# Minibinder mutations against a virion structural protein

The target is a virion structural protein: MANVFKLATKANVGVTTVGIYTAPLATTTTIIGITLANISGSGINVAVGITRATADDVSILKNVPIPQGSSLEFMNGNKLVLEATDTLTATSDVSASLDVSVTLLEMT

The starting minibinder is: SPFNFRIETMNFVVWFDRKEDGSRRLRAAFDKDLDEQAEGHARPGEDYVSVETELGDETLRVSAERKDGFLIIEAEYESDDEEAFLRMTIPQ

Predicted structure:
Amino acid sequence: MANVFKLATKANVGVTTVGIYTAPLATTTTIIGITLANISGSGINVAVGITRATADDVSILKNVPIPQGSSLEFMNGNKLVLEATDTLTATSDVSASLDVSVTLLEMT
Amino acid sequence: SPFNFRIETMNFVVWFDRKEDGSRRLRAAFDKDLDEQAEGHARPGEDYVSVETELGDETLRVSAERKDGFLIIEAEYESDDEEAFLRMTIPQ
């Protein structure tokens, strides 16, 4: 049994929803914190969610505006848990506009 | 100058409004009861405004602060089952 802290990142997220992190097999992952940075020259609207194999997708942040030059940090204590194969996703309404960093704990 | 936005999460929503005179309004509500908004106001010269509200086992505390050339919006949500914190940092 192992507990490992990790950082998952994805640069230049745009209008196509991308996976930031997928929990490995035999792993339960707690998302500790998510940082969203607007790297564009305009305001953007962003979404963060979880896609799940065995249940409906879940929205974490819904259409949240991040102004030019601004960032959003989101920390969900011990309740944002990904089971194996669940994927944390992000999307922006502007091409190549969002950098995402996720701090997480993997428990195997 | 006027500046408005809304932050919507799975548990709560925060609204921030800055008027032409520099006054600001901060509002917060739980997602399941959006019509019951807590509201706070800051005069043009004030650097800080906060609101707190509760619904059942849920609590929500939100603040807006001008500090070191930034506008910082923070929200802290708690329930029996869940905790969440967010911080939006906006250069002025």

All structures and binding changes here come from a computational model and are not measured.

## I90->F

Q: Which better describes the I90->F mutant: a stronger binder than the starting design, or a weaker one?

A: A much weaker one, by prediction. In strand 8 of the binder, I90 rests against target P67, whereas phenylalanine cannot be placed reliably. The ring may be too bulky for this spot. The starting design remains the running best.

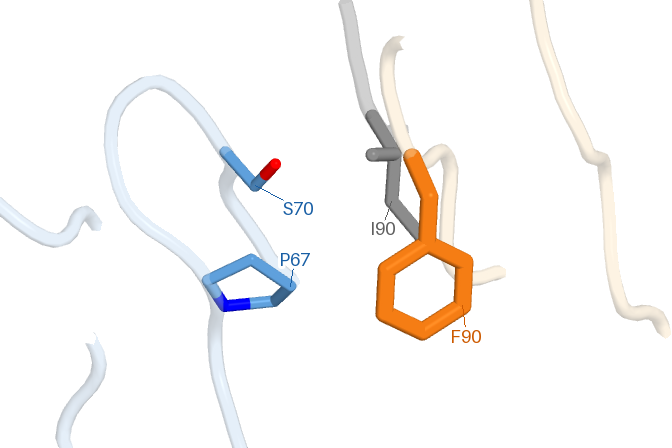
Binder I90->F beside target P67 and S70, with the old side chain gray, the new one orange and target residues blue. In every panel, a dashed line is a polar contact in that particular model; the text follows the consensus of the predictions, so the two can differ.

## E83->T/P91->I

Q: Is it true, as my colleague thinks, that E83->T/P91->I binds more poorly than the running best?

A: Yes, it is predicted to, and it is dropped. In strand 8, binder T83 keeps the backbone hydrogen bond to target G77. Binder P91 lies against target G69 and S70; isoleucine still touches G69 but meets S70 through a backbone hydrogen bond. Binder A84 also loses contact with target F74. Reduced packing may be the cost, though neither mutation is tested alone.

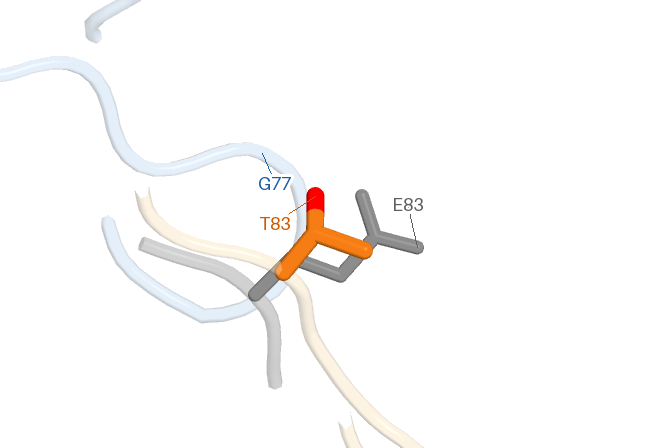
Binder E83->T with target G77.

## A84->G

Q: Could you let me know whether A84->G tends to improve or spoil binding?

A: It tends to spoil predicted binding, so alanine stays. The methyl group of binder A84, in strand 8, touches target F74, while glycine's placement is uncertain. Removing the methyl probably sacrifices that contact and loosens the strand.

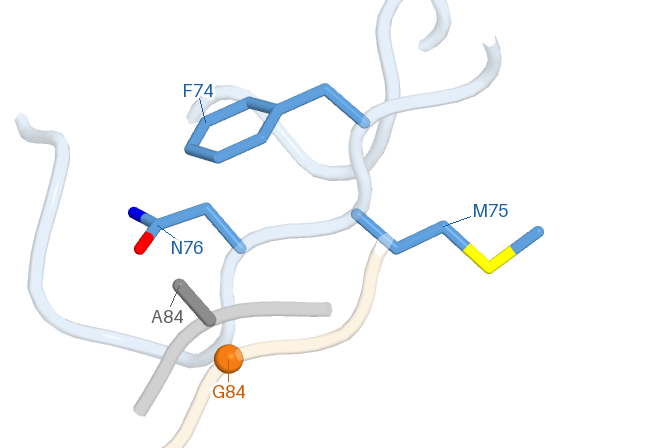
Binder A84->G with target F74, M75 and N76.

## E83->R/F85->L

Q: Verdict on E83->R/F85->L?

A: Neutral in the model, leaving the running best unchanged. Both strand 8 positions keep their backbone hydrogen bonds, to target G77 and M75 respectively. Leucine gives up phenylalanine's packing against M75, and hydrogen bonds from binder E82 to target N76 and from binder T89 to target S70 disappear. The surviving backbone pairing may explain why even a charge reversal is tolerated.

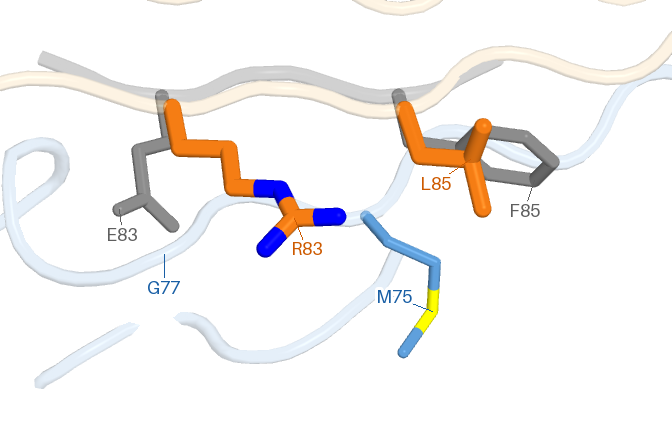
Binder E83->R/F85->L with target M75 and G77.

## E82->L/M88->V

Q: Is the E82->L/M88->V mutant a stronger binder than the running best, or a weaker one?

A: A weaker one, as modelled, and it is set aside. Along strand 8, binder E82 hydrogen-bonds to target N76 and touches K79, while binder M88 reaches target I66 and L72. Neither replacement has a dependable modelled position. Leucine lacks glutamate's polar end and valine lacks methionine's reach, so either could be responsible.

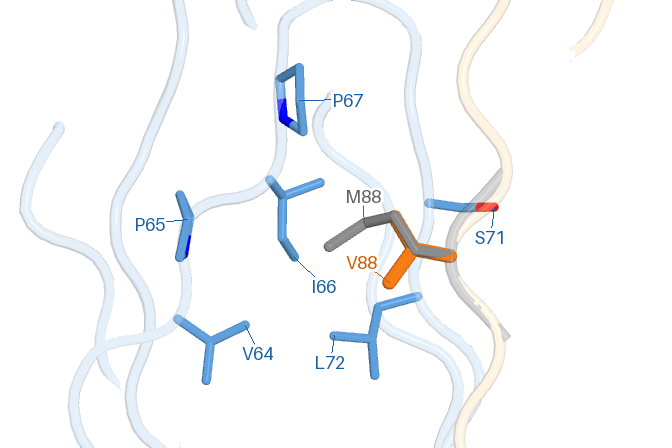
Binder M88->V with target V64, P65, I66, P67, S71 and L72.

## F5->L/I90->G

Q: My colleague thinks F5->L/I90->G binds more poorly than the running best. Do you agree?

A: No, it is predicted to bind more strongly, and both mutations carry forward. In strand 1, binder F5 touches target P65, whereas leucine contacts both P65 and P67. Binder G90 gives up isoleucine's contact with P67 and only grazes target G69 and S70, while binder T89 and P91 lose their S70 contacts. Leucine's fit against the nonpolar proline rings may outweigh those losses, but the two effects are not separated.

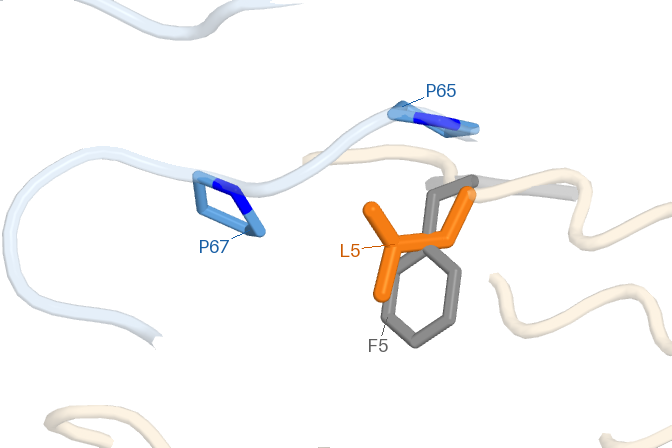
Binder F5->L with target P65 and P67.

## I7->L/F85->Y

Q: I would appreciate knowing whether I7->L/F85->Y tends to improve or spoil binding.

A: It seems to do neither in the prediction, and is not kept. In strand 1, binder I7 sits against target V64, while leucine only brushes V64, P65 and L72. Binder Y85 preserves both the backbone bond and the packing with target M75, suggesting room for the added hydroxyl.

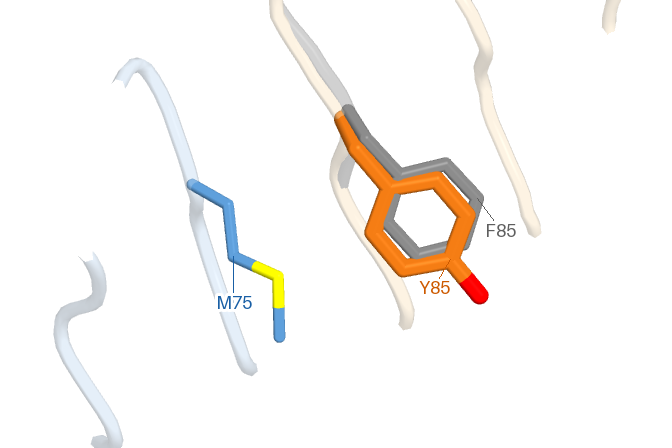
Binder F85->Y with target M75.

## E8->D/D31->E

Q: Verdict on E8->D/D31->E?

A: Computed to be neutral, so the running best stands. Shortening binder E8, in strand 1, keeps its backbone bond to target K62 but reduces their salt bridge to simple contact. Binder loop residue D31 has no lasting target contact, and the longer glutamate forms a salt bridge with K62. The lysine in effect changes partners, which may explain the even result.

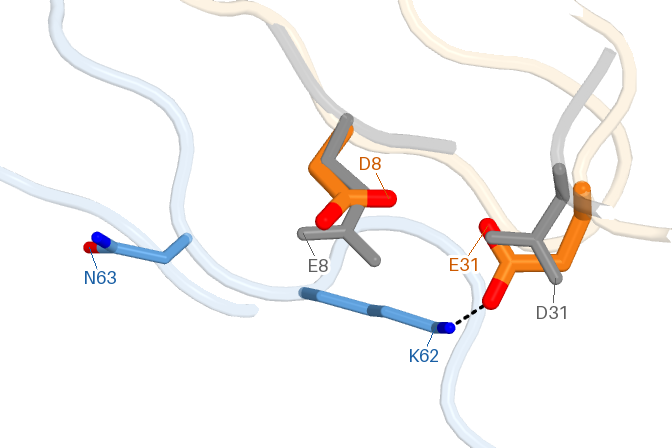
Binder E8->D/D31->E with target K62 and N63.

## E82->N/R87->L

Q: Which better describes E82->N/R87->L: stronger than the running best, or weaker?

A: Weaker, the model predicts, and it is discarded. Binder L87 keeps the backbone pairing with target E73 but loses arginine's salt bridge to it. Binder N82 still touches target K79, and also contacts N78 and hydrogen-bonds to its backbone. Elsewhere, binder F3 gains contact with target P67, and binder N11 bonds to target N76. These gains apparently fail to compensate for removing two charges that complement the target.

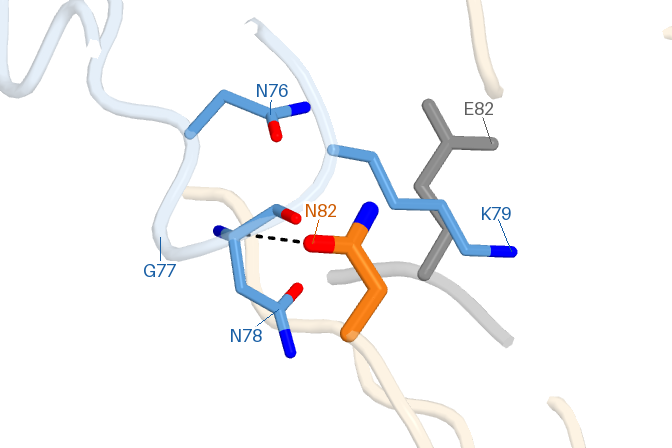
Binder E82->N with target N76, G77, N78 and K79.

## D31->E/G90->I

Q: Is my colleague correct that D31->E/G90->I binds more poorly than the running best?

A: No, predicted binding is stronger, and this becomes the running best. Binder E31 again makes the salt bridge to target K62 that aspartate lacks, now with binder E8 retained. Restoring binder I90 replaces glycine's faint contacts with packing against target P67 and S70. Binder P91 regains S70, although binder M88 loses target I66. Both the charge pairing and the added nonpolar surface plausibly help.

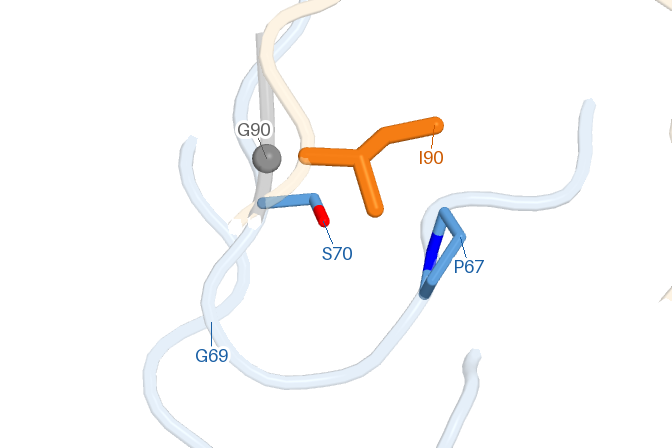
Binder G90->I with target P67, G69 and S70.

## R6->K/A84->Q

Q: Could you tell me whether R6->K/A84->Q tends to improve or spoil binding?

A: It improves predicted binding greatly, and both mutations are kept. Binder position 6, in strand 1, only skims target V64 and P65 with either side chain. Binder Q84 keeps alanine's contact with target F74 and adds a hydrogen bond to N76. Glutamine offers a carbon stem for packing and an amide for bonding, making it the likelier contributor, though no mutant isolates it.

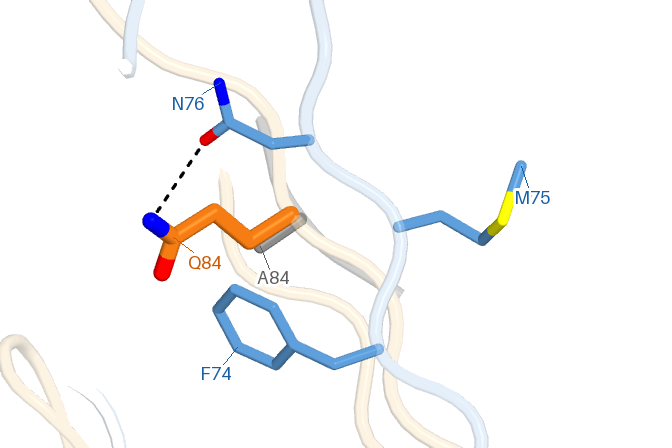
Binder A84->Q with target F74, M75 and N76.

## M10->Y

Q: Verdict on M10->Y?

A: Detrimental in the model, so methionine stays. Binder loop residue M10 meets target I60 through both packing and a backbone hydrogen bond. Tyrosine keeps both and adds a hydrogen bond to target N76, so the contacts do not explain the decline.

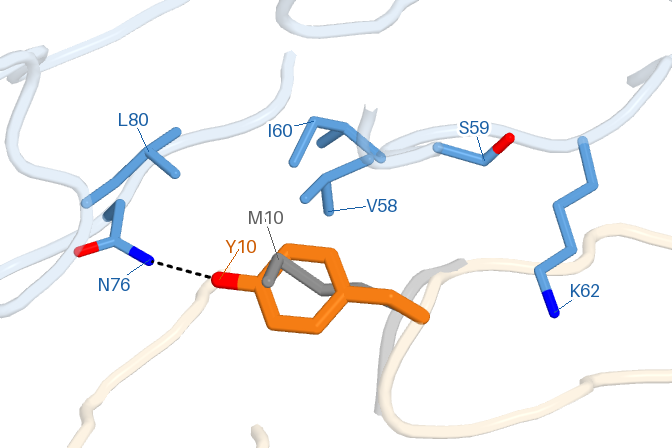
Binder M10->Y with target V58, S59, I60, K62, N76 and L80.

## I90->F

Q: Made on the present running best, does I90->F give a stronger binder or a weaker one?

A: Again a far weaker one by prediction, and isoleucine is retained. Binder I90 nestles against target P67 and S70, while the model cannot settle where phenylalanine sits. Since glycine appears here in an improved mutant, excess bulk seems more harmful than an empty space.

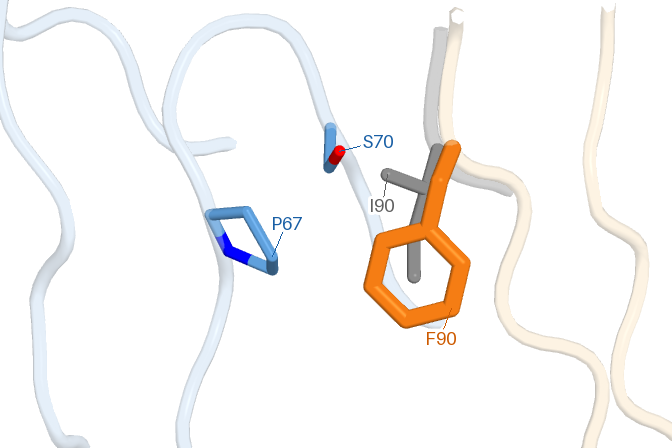
Binder I90->F with target P67 and S70.

## E83->L/F85->V

Q: My colleague expects E83->L/F85->V to bind more poorly than the running best. What is your opinion?

A: The model agrees, by a wide margin, and the mutant is dropped. The backbone bonds to target G77 and M75 survive, but binder V85 lacks phenylalanine's packing against M75. The neutral E83->R/F85->L mutant loses that packing too, so it cannot be the whole explanation. Valine's short, branched shape or a nonpolar residue at binder position 83 may add a cost.

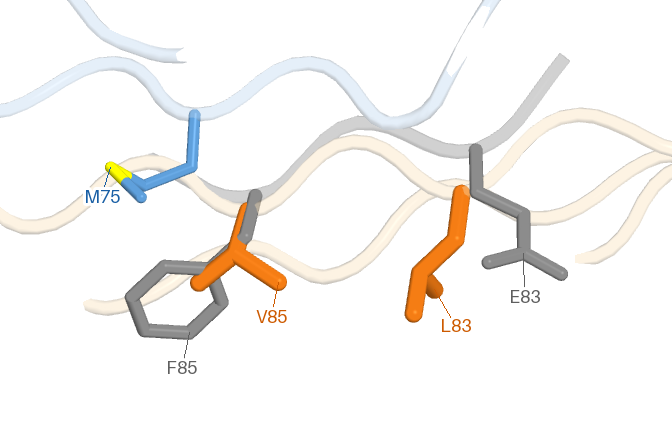
Binder E83->L/F85->V with target M75.

## E83->Q/L86->Q

Q: Would you let me know whether E83->Q/L86->Q tends to improve or spoil binding?

A: It spoils modelled binding severely and is not adopted. In strand 8, binder L86 spans target L72 and F74, whereas glutamine contacts only F74. Binder Q83 keeps its backbone bond to target G77 and adds one to N78, but binder Q84 loses its bond to target N76. A polar amide on the hydrophobic patch is a plausible cause, though the mutations are only tested together.

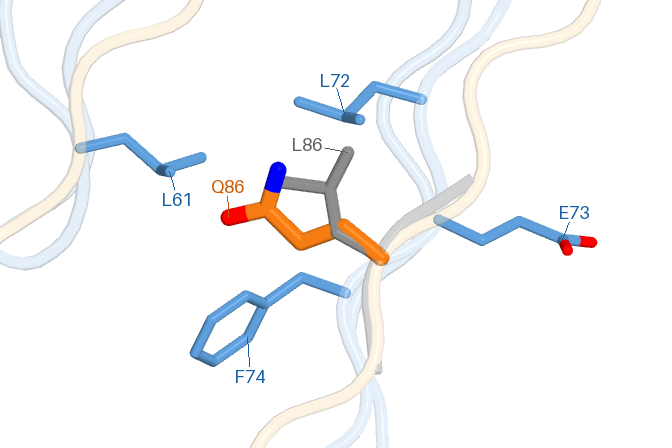
Binder L86->Q with target L61, L72, E73 and F74.

## I7->V/E82->R

Q: Verdict on I7->V/E82->R?

A: Predicted to be strongly detrimental, so neither is kept. Binder position 7 still touches target V64, and binder position 82 still touches target K79, leaving no clear explanation in the contacts. Arginine might repel that lysine, and the smaller valine might cover V64 less fully.

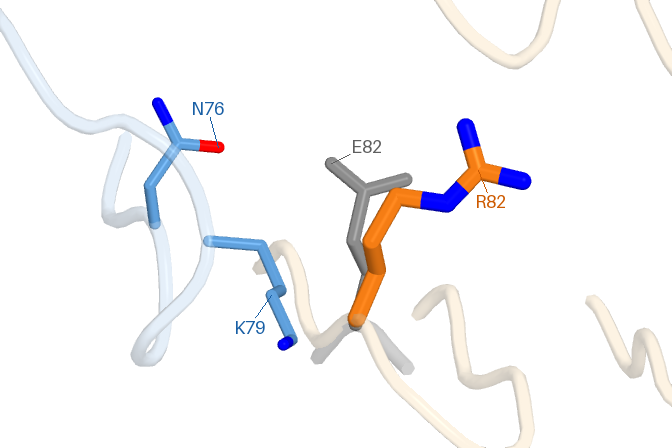
Binder E82->R with target N76 and K79.

## T89->I

Q: Which better describes T89->I: a stronger binder than the running best, or a weaker one?

A: A weaker one, as computed, so threonine remains. This strand 8 position keeps its backbone pairing with target S71, but neighbouring binder I90 loses contact with target S70. Threonine's smaller, polar side chain may suit these serines better.

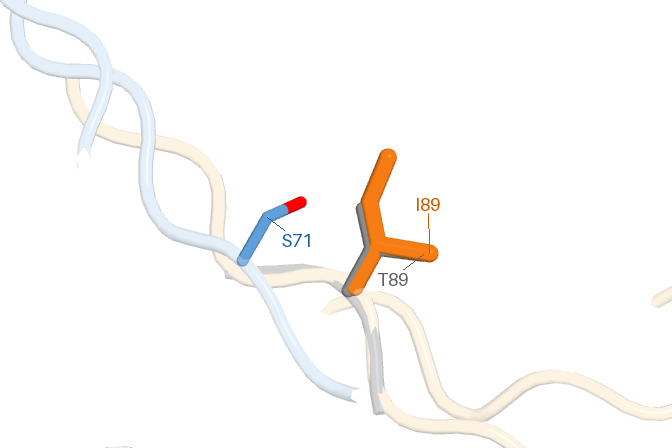
Binder T89->I with target S71.

## F3->L

Q: Is it true, as my colleague thinks, that F3->L binds more poorly than the running best?

A: No, it is expected to bind more strongly, and it is carried forward. In strand 1, binder F3 leans on target P67, which leucine hardly reaches. Less contact does not itself explain a gain, though a smaller side chain might ease crowding around the proline.

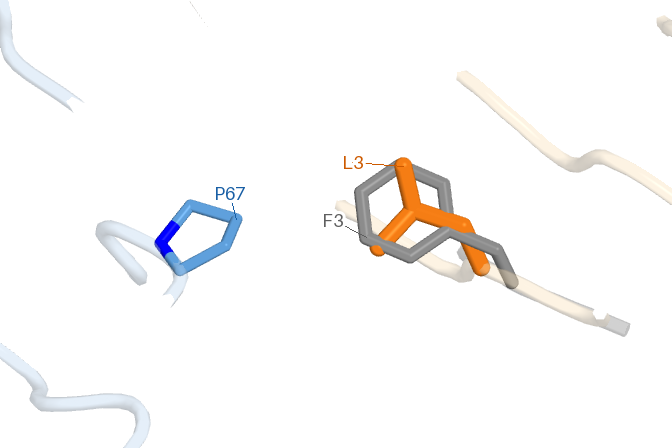
Binder F3->L with target P67.

## F3->L/F5->L/R6->K/D31->E/A84->Q

The best design overall combines these mutations and is predicted to bind far better than the start: SPLNLKIETMNFVVWFDRKEDGSRRLRAAFEKDLDEQAEGHARPGEDYVSVETELGDETLRVSAERKDGFLIIEAEYESDDEEQFLRMTIPQ

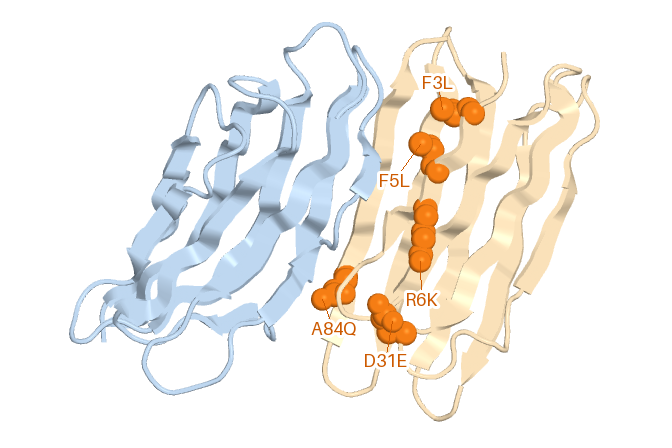
The final complex, with the target pale blue, the binder pale orange and side chains that differ from the start as orange spheres.

Q: What does this target want from a binder?

A: The predictions favor backbone pairing supported by hydrophobic packing. Binder positions 83, 85, 87 and 89 pair with target G77, M75, E73 and S71, while binder positions 8 and 10 pair with target K62 and I60. Binder L86 and M88 cover the patch formed by target L72 and F74, and an aromatic residue at binder position 85 maintains packing with target M75. Around target P65 and P67, the favored binder side chains are aliphatic: leucine at 3 and 5, and isoleucine at 90.

The favored design also matches the target's polar groups. Binder Q84 bonds to target N76, binder R87 pairs with target E73, binder E8 and E31 meet target K62, and binder E82 lies beside target K79.

On the binder, the predictions argue against phenylalanine at 90 in particular, and against glycine at 84, tyrosine at 10 and isoleucine at 89. With less certainty, because the mutations come in pairs, they also discourage a polar residue at 86, valine at 7, 85 or 88, and removing the native charge at 82 or 87.